# An antibody Fv against a bacterial plasmid maintenance system killer protein

The binder covers a largely helical face of the plasmid maintenance system killer protein, where a nonpolar patch of isoleucine and proline lies among charged side chains and a loop histidine.

Target: MIKNFACKETEKIFNRRISLKLPRDIQKTARRKLEILEGAEILMDLRIPPNNHLEKLSKDRNGQYSIRINDQWRICFEWRGGDAYNVEIVDYH

Starting Fv: VH: QVQLVQSGAEVKKPGASVKVSCKASGYTSTSAADNWMRQAPGQGLEWMGWILPLSGVPTYADKFQGRVTFTLDTSISTAYMELSRLRSDDTAVYYCARWELEEDGIPVGLDIWGQGTLVTVSS VL: DVVMTQSPLSLPVTLGQPASISCRSSQSLLDSEGENFLHWYLQKPGQSPQLLIYLASNRFSGVPDRFSGSGSGTDFTLKISRVEAEDVGVYYCMQDYDEAVTFGQGTKLEIK

Folding the sequences together gives this model.
Amino acid sequence: MIKNFACKETEKIFNRRISLKLPRDIQKTARRKLEILEGAEILMDLRIPPNNHLEKLSKDRNGQYSIRINDQWRICFEWRGGDAYNVEIVDYH
Amino acid sequence: QVQLVQSGAEVKKPGASVKVSCKASGYTSTSAADNWMRQAPGQGLEWMGWILPLSGVPTYADKFQGRVTFTLDTSISTAYMELSRLRSDDTAVYYCARWELEEDGIPVGLDIWGQGTLVTVSS
Amino acid sequence: DVVMTQSPLSLPVTLGQPASISCRSSQSLLDSEGENFLHWYLQKPGQSPQLLIYLASNRFSGVPDRFSGSGSGTDFTLKISRVEAEDVGVYYCMQDYDEAVTFGQGTKLEIK
Repeated sequence: MIKNFACKETEKIFNRRISLKLPRDIQKTARRKLEILEGAEILMDLRIPPNNHLEKLSKDRNGQYSIRINDQWRICFEWRGGDAYNVEIVDYH
Repeated sequence: QVQLVQSGAEVKKPGASVKVSCKASGYTSTSAADNWMRQAPGQGLEWMGWILPLSGVPTYADKFQGRVTFTLDTSISTAYMELSRLRSDDTAVYYCARWELEEDGIPVGLDIWGQGTLVTVSS
Repeated sequence: DVVMTQSPLSLPVTLGQPASISCRSSQSLLDSEGENFLHWYLQKPGQSPQLLIYLASNRFSGVPDRFSGSGSGTDFTLKISRVEAEDVGVYYCMQDYDEAVTFGQGTKLEIK
């Protein structure tokens, strides 16, 4: 389950609201991916569908994971005890 | 071993709807996703979308958006694909298939396929 | 959508001889962890497709070792070292890297 968010725009999208700050063309996919993250029970659940491209992050996001929205945008999060923390839509370029 | 068993062949008229079932038997993974494909006579494979058992989240291919609906009945391990406003060019074999993970958590491609369901649309 | 292009579309082969099928994608299928999200399927006459090779180069369980896959990024190859009669059918490459899954057009392998 998602326990908290690192940004208000991500929380808006999860709650089926439109963000005026994030690109409109990613928000439907982003919400779908957030629903997938909410439903996951173990980290490996996020490897399906494969287009999530579940990745363990390094450097300035060491200890975090991401799942893909498209080539530019990802959802980053921390995973502890079956739950997601500090969930955030991030411009990955 | 997991098997996907689909409902039987159907004959429909243009404008009707069809609902194809895909029942999983054997060991069922909660990480699996049910994909739907079709294959018109003599043609290649065309992906229609998927639905996830854990979240119930569907994804539809753009071509079918607005005409197709995926649903689940998890109590009987069955996925459904409903295609509405049928046309003669919707005549095809419809397949369900699943993604599974290998032993080390690596996703393999669609490794489990149903037997296919022929849907014929004719006036 | 990612366009998957196979060649040849028709492949007549003599029994016991090698065969090779090419698949090209309109964008890279290689992820940041070094995996290529490209898979090969065989559809034998009258049957459902069956998985042969996953992630470009890994043989699926029960697939004979005469089948091999190679390539990366946008260019991929399926090889059969010695074609047998049971290898007849249509071969498809498929990508699940992108949001929309797409297949190649298919390559029909026949014994000549």

Structures and binding effects alike are computed here, and none is measured. Numbering runs sequentially along each chain. Binder residues carry VH or VL, and all others belong to the target. Each trial modifies the reference, the best design up to that point, and is compared with it.

## CDR-L1 and the flank of CDR-H2

The first trial, VL Glu33Gln, changes a CDR-L1 residue that rests against Glu55. The swap is predicted to strengthen binding and enters the reference. The glutamine hydrogen-bonds to the Leu54 backbone. A neutral amide probably helps by offering a donor while removing repulsion between neighboring acids.

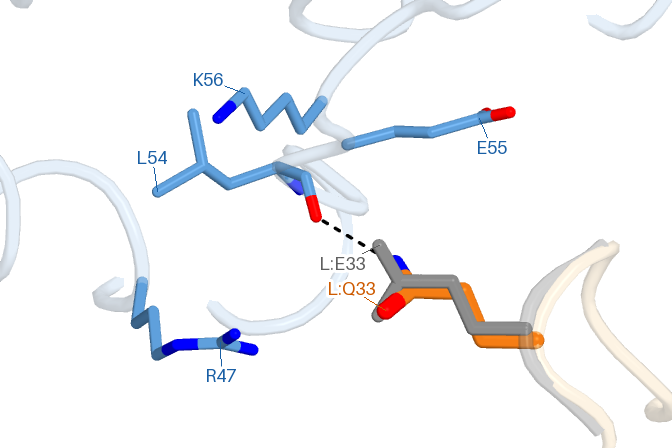
VL Glu33Gln is shown with the old side chain gray, the new one orange, and target Arg47, Leu54, Glu55 and Lys56 blue. Here and below, any dashes link polar atoms that lie close in one sampled model; the discussion ignores those that don't recur across predictions.

VH Pro58Thr replaces a CDR-H2 proline that only grazes Arg32. The result is a predicted gain, and it is kept. The threonine is just as peripheral, but hydrogen bonds form from VL Asp31 to His53 and VL Ser32 to Arg74, while VH Trp50 leaves Asn51 and VH Thr59 leaves Arg32. A freer backbone may let the Fv settle differently.

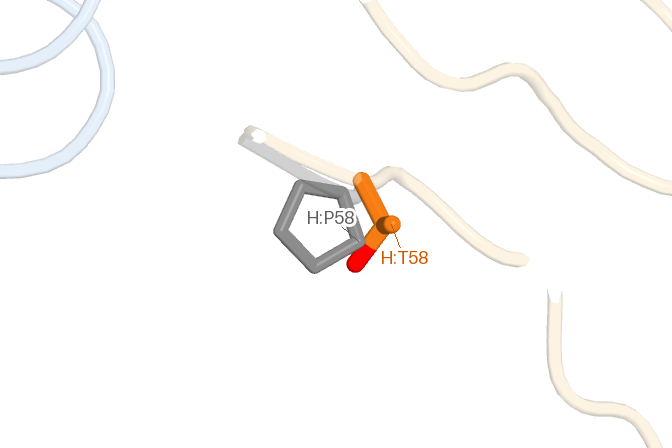
VH Pro58Thr is shown with no target residue near enough to draw.

## CDR-L3 around Pro50 and Asn51

VL Asp96Val alters a side chain lying against Pro50. This variant is expected to be a weaker binder. Valine still meets Pro50, and contacts with Thr29, Arg32 and Asn51 appear elsewhere, but VL Asp31 loses its packing with His53. The aspartate may support the local loop arrangement in a way a nonpolar group cannot.

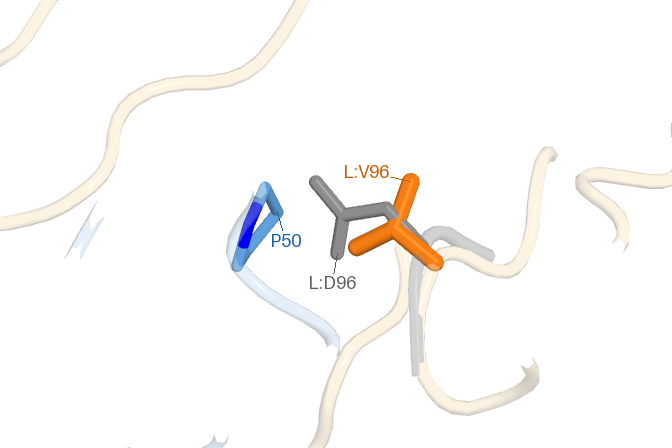
VL Asp96Val is shown beside Pro50.

VL Asp98Gly removes a side chain in marginal contact with Asn51 and Arg68. A predicted loss follows. The glycine backbone bonds to Asn51, but VL Tyr97 leaves Arg68, and the recently gained bonds to His53 and Arg74 disappear. Extra loop flexibility is a plausible cause.

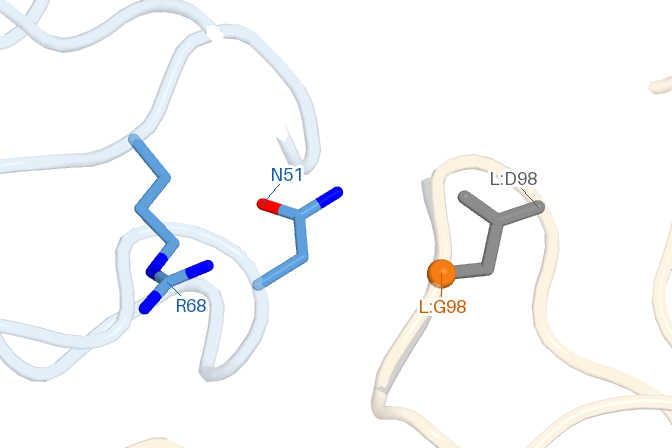
VL Asp98Gly is shown with Asn51 and Arg68.

The next trial combines VL Asp96Phe, at the Pro50 contact, with VL Glu99Trp, at a salt bridge to Arg32. The pair is predicted to weaken binding greatly. The Fv cannot be placed reliably, so its new contacts are unknown. Added bulk and lost charge could both contribute, and neither swap can be singled out.

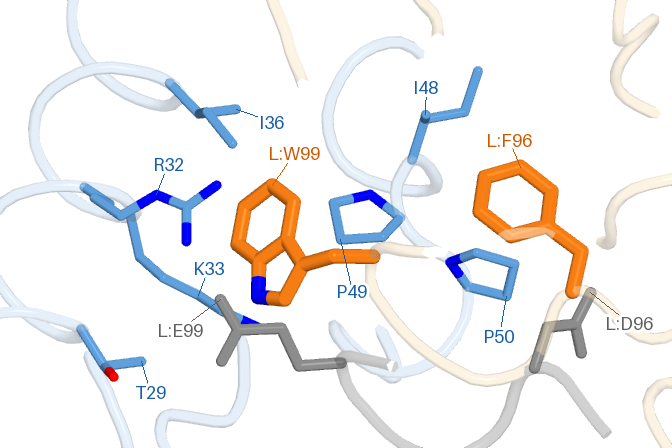
VL Asp96Phe and VL Glu99Trp are shown with target residues including Arg32, Lys33 and Pro50.

## The acidic edges

VL Gln33Asp shortens the residue that bonds to the Leu54 backbone and leans on Glu55. Binding is predicted to weaken. Aspartate only brushes Leu54, and CDR-L1 loses contacts with His53 and Arg74, although bonds to Arg32 and Asn51 form elsewhere. The likely problem is an acid beside Glu55 with no donor to offer.

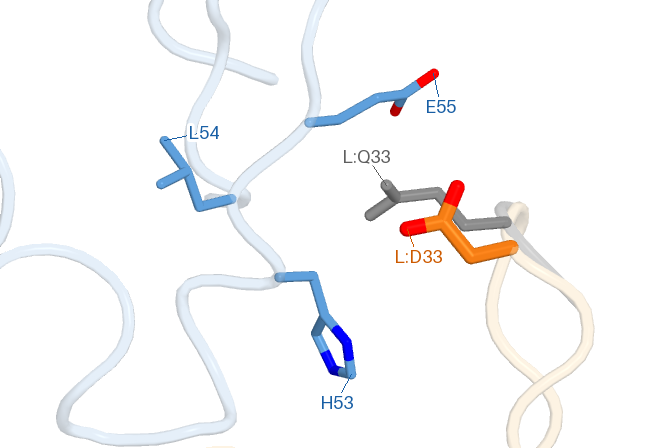
VL Gln33Asp is shown with His53, Leu54 and Glu55.

VH Ser55Arg lengthens a CDR-H2 residue that scarcely reaches Glu35 and Ile36. Predicted binding is about the same, so the reference keeps serine. Arginine lies against Glu38 and Gly39, and VL Asp98 gains a salt bridge to Arg68. The arginine forms no salt bridge itself, which may explain why its charge adds little.

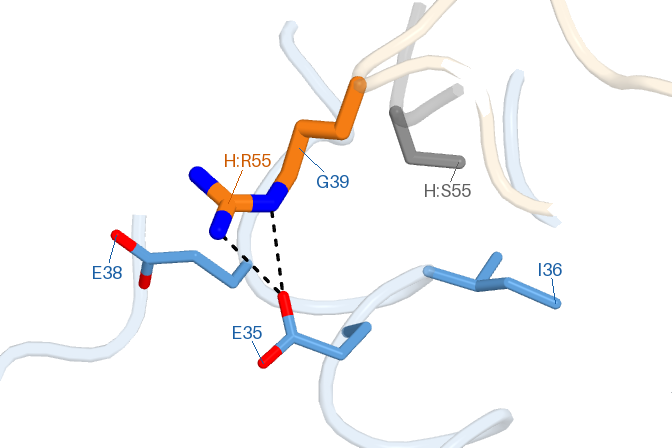
VH Ser55Arg is shown with Glu35, Ile36, Glu38 and Gly39.

## The central patch from Arg47 to Pro50

VH Pro107Val changes a CDR-H3 residue that sits against Arg47 in the reference. The variant is expected to be a stronger binder and becomes the new reference. Valine touches both Arg47 and Ile48, while VH Leu101 releases Ile48. Hydrogen bonds also form from VH Thr59 to Arg32 and from the VL Asp98 backbone to Asn51. The branched side chain seems to fit this nonpolar patch well.

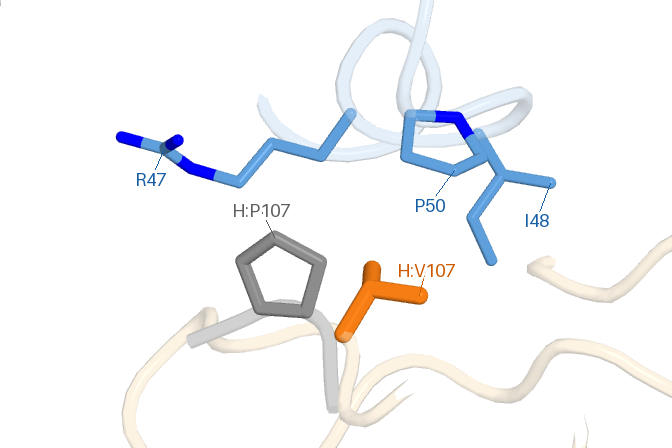
VH Pro107Val is shown with Arg47, Ile48 and Pro50.

VL Gln33Asp, at the Leu54 and Glu55 contact, is next paired with VL Phe37Tyr, where the ring covers Pro50 and His53. Together they give a predicted loss. Tyrosine retains both partners, whereas aspartate has no lasting contact. The earlier aspartate trial suggests that this swap could account for the loss, but tyrosine is untested alone.

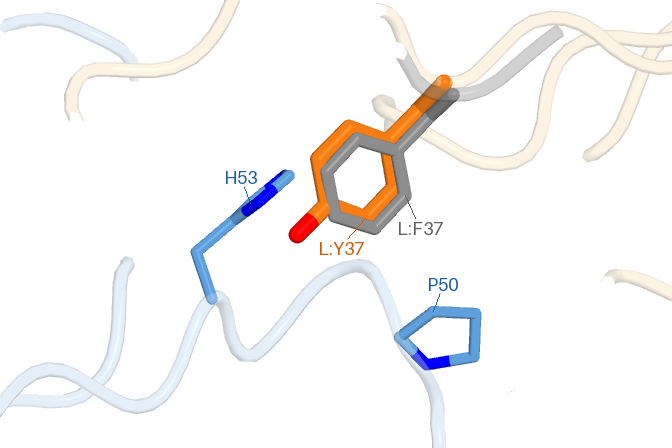
VL Phe37Tyr is shown with Pro50 and His53.

VH Glu100Pro replaces a CDR-H3 residue at the fringe of Ile48. It is predicted to weaken binding. Proline makes the same glancing contact, but the hydrogen bond from VH Ser31 to Asp45 is lost. Constraining this backbone may disturb the neighboring CDR-H1.

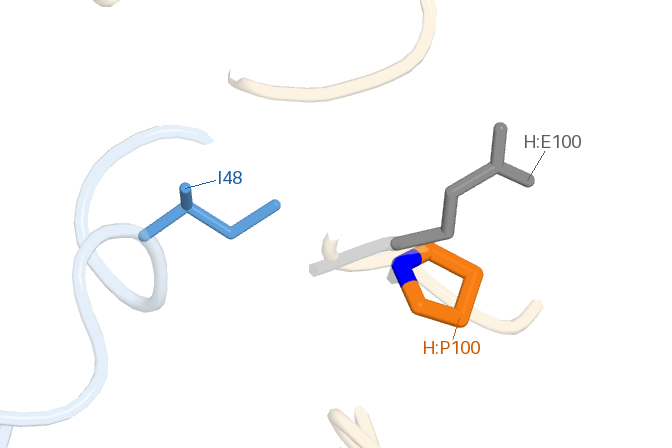
VH Glu100Pro is shown near Ile48.

VH Leu101Val trims a side chain now resting on Met44 and Arg47. Little change in binding is predicted, and leucine stays. Valine contacts Ile48 instead, apparently an even trade.

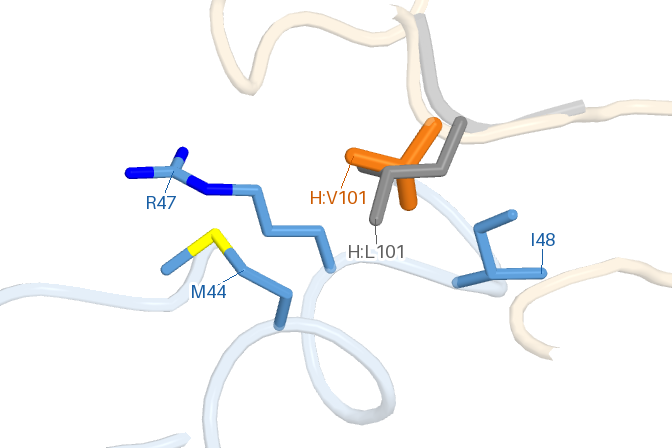
VH Leu101Val is shown with Met44, Arg47 and Ile48.

VL Asp96Met puts a flexible nonpolar chain in place of the aspartate adjoining Pro50. The predicted loss is large. Methionine keeps that contact and VH Leu101 regains Ile48, but VH Val107 leaves Ile48, and the bonds from VH Ser31 to Asp45 and VL Asp31 to His53 break. Together with the valine result, this suggests that a small polar residue here helps seat both chains.

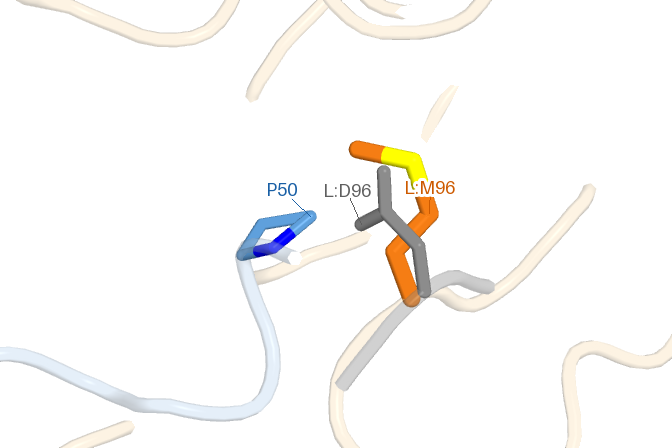
VL Asp96Met is shown against Pro50.

## The rim near Glu41, Glu55 and Asp71

VH Pro53Ile and VH Leu54Ile are tried together in CDR-H2, where the proline has no persistent target contact and the leucine touches Gly39, Glu41 and Asp45. The pair is predicted to strengthen binding, and both swaps are carried forward. VH Ile53 stays off the target and VH Ile54 keeps only Glu41, while VH Leu52 loses Pro49 and VH Val57 loses Ile36. These contacts do not explain the gain, and neither swap can be credited alone.

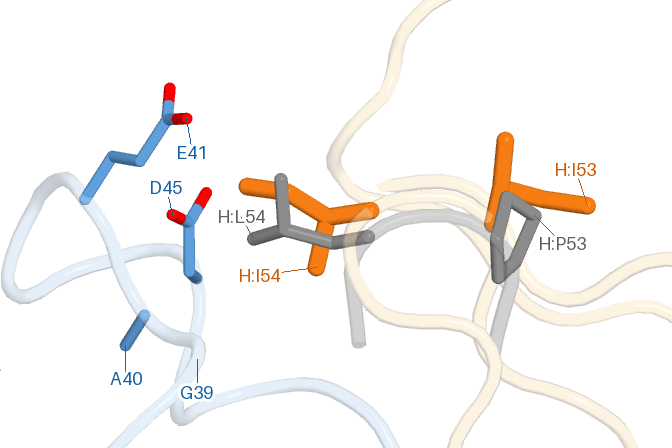
VH Pro53Ile and VH Leu54Ile are shown with Gly39, Ala40, Glu41 and Asp45.

VL Gln33His substitutes a ring for the amide that engages the Leu54 backbone beside Glu55. Predicted binding is essentially unchanged, and glutamine remains. Histidine contacts Glu55 without the backbone bond, VL Asp31 parts from His53, and VL Ser32 loses its bond to Glu55. Avoiding negative charge here may therefore matter more than any one hydrogen bond.

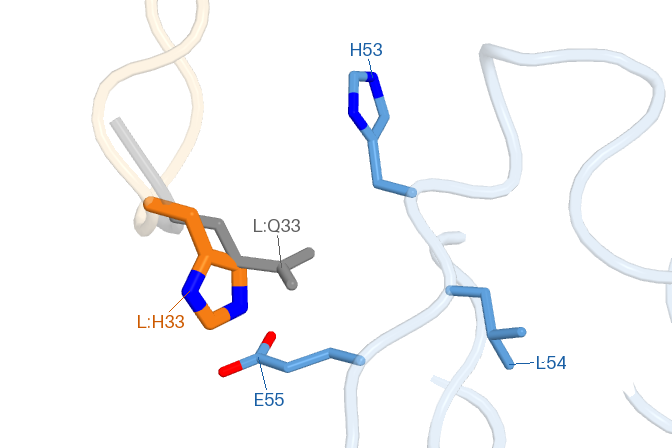
VL Gln33His is shown with His53, Leu54 and Glu55.

VL Gln27Leu changes a CDR-L1 residue that skims Arg68 and Asp71. The variant is expected to bind about as well as the reference and is not adopted. Leucine only grazes Asp71, so the position is probably too peripheral to matter much.

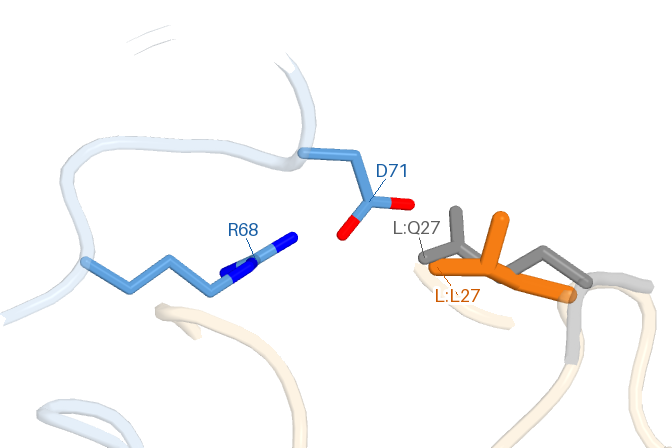
VL Gln27Leu is shown with Arg68 and Asp71.

## The whole interface

The best design carries VL Glu33Gln with VH Pro53Ile, VH Leu54Ile, VH Pro58Thr and VH Pro107Val. It is expected to be a much stronger binder than the starting Fv, and its interface is modelled with confidence.

Final Fv: VH: QVQLVQSGAEVKKPGASVKVSCKASGYTSTSAADNWMRQAPGQGLEWMGWILIISGVTTYADKFQGRVTFTLDTSISTAYMELSRLRSDDTAVYYCARWELEEDGIVVGLDIWGQGTLVTVSS VL: DVVMTQSPLSLPVTLGQPASISCRSSQSLLDSQGENFLHWYLQKPGQSPQLLIYLASNRFSGVPDRFSGSGSGTDFTLKISRVEAEDVGVYYCMQDYDEAVTFGQGTKLEIK

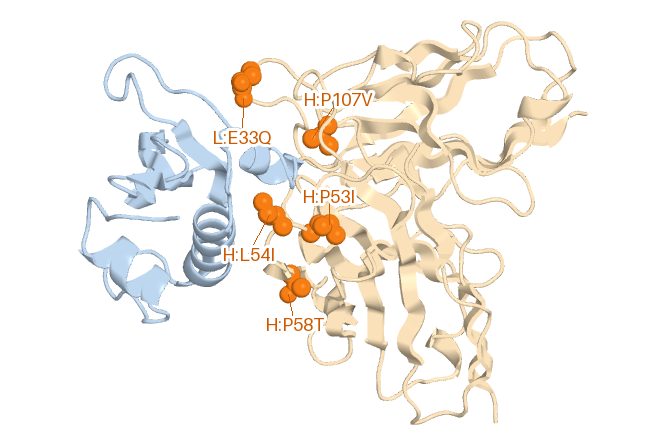
The final complex shows the target in pale blue and the binder in pale orange, with changed side chains as orange spheres.

The best predicted interface covers Ile48, Pro49 and Pro50 with aromatic and aliphatic side chains: VH Trp50, VH Leu52, VH Trp99, VH Val107 and VL Phe37. Polar contacts surround this core. VH Ser31 meets Asp45, VL Asp31 and VL Tyr97 hold His53, VL Asp98 pairs with Arg68, and VL Glu99 pairs with Arg32 and Lys33. Many of these roles rest on modelled contacts alone.

The predictions favor aspartate at VL 96 and VL 98, a neutral polar residue at VL 33, and valine at VH 107. In CDR-H2 they favor threonine at VH 58 and the isoleucine pair at VH 53 and VH 54. They argue against an acid facing Glu55, glycine at VL 98, proline at VH 100 and, most strongly, a large nonpolar side chain at VL 96.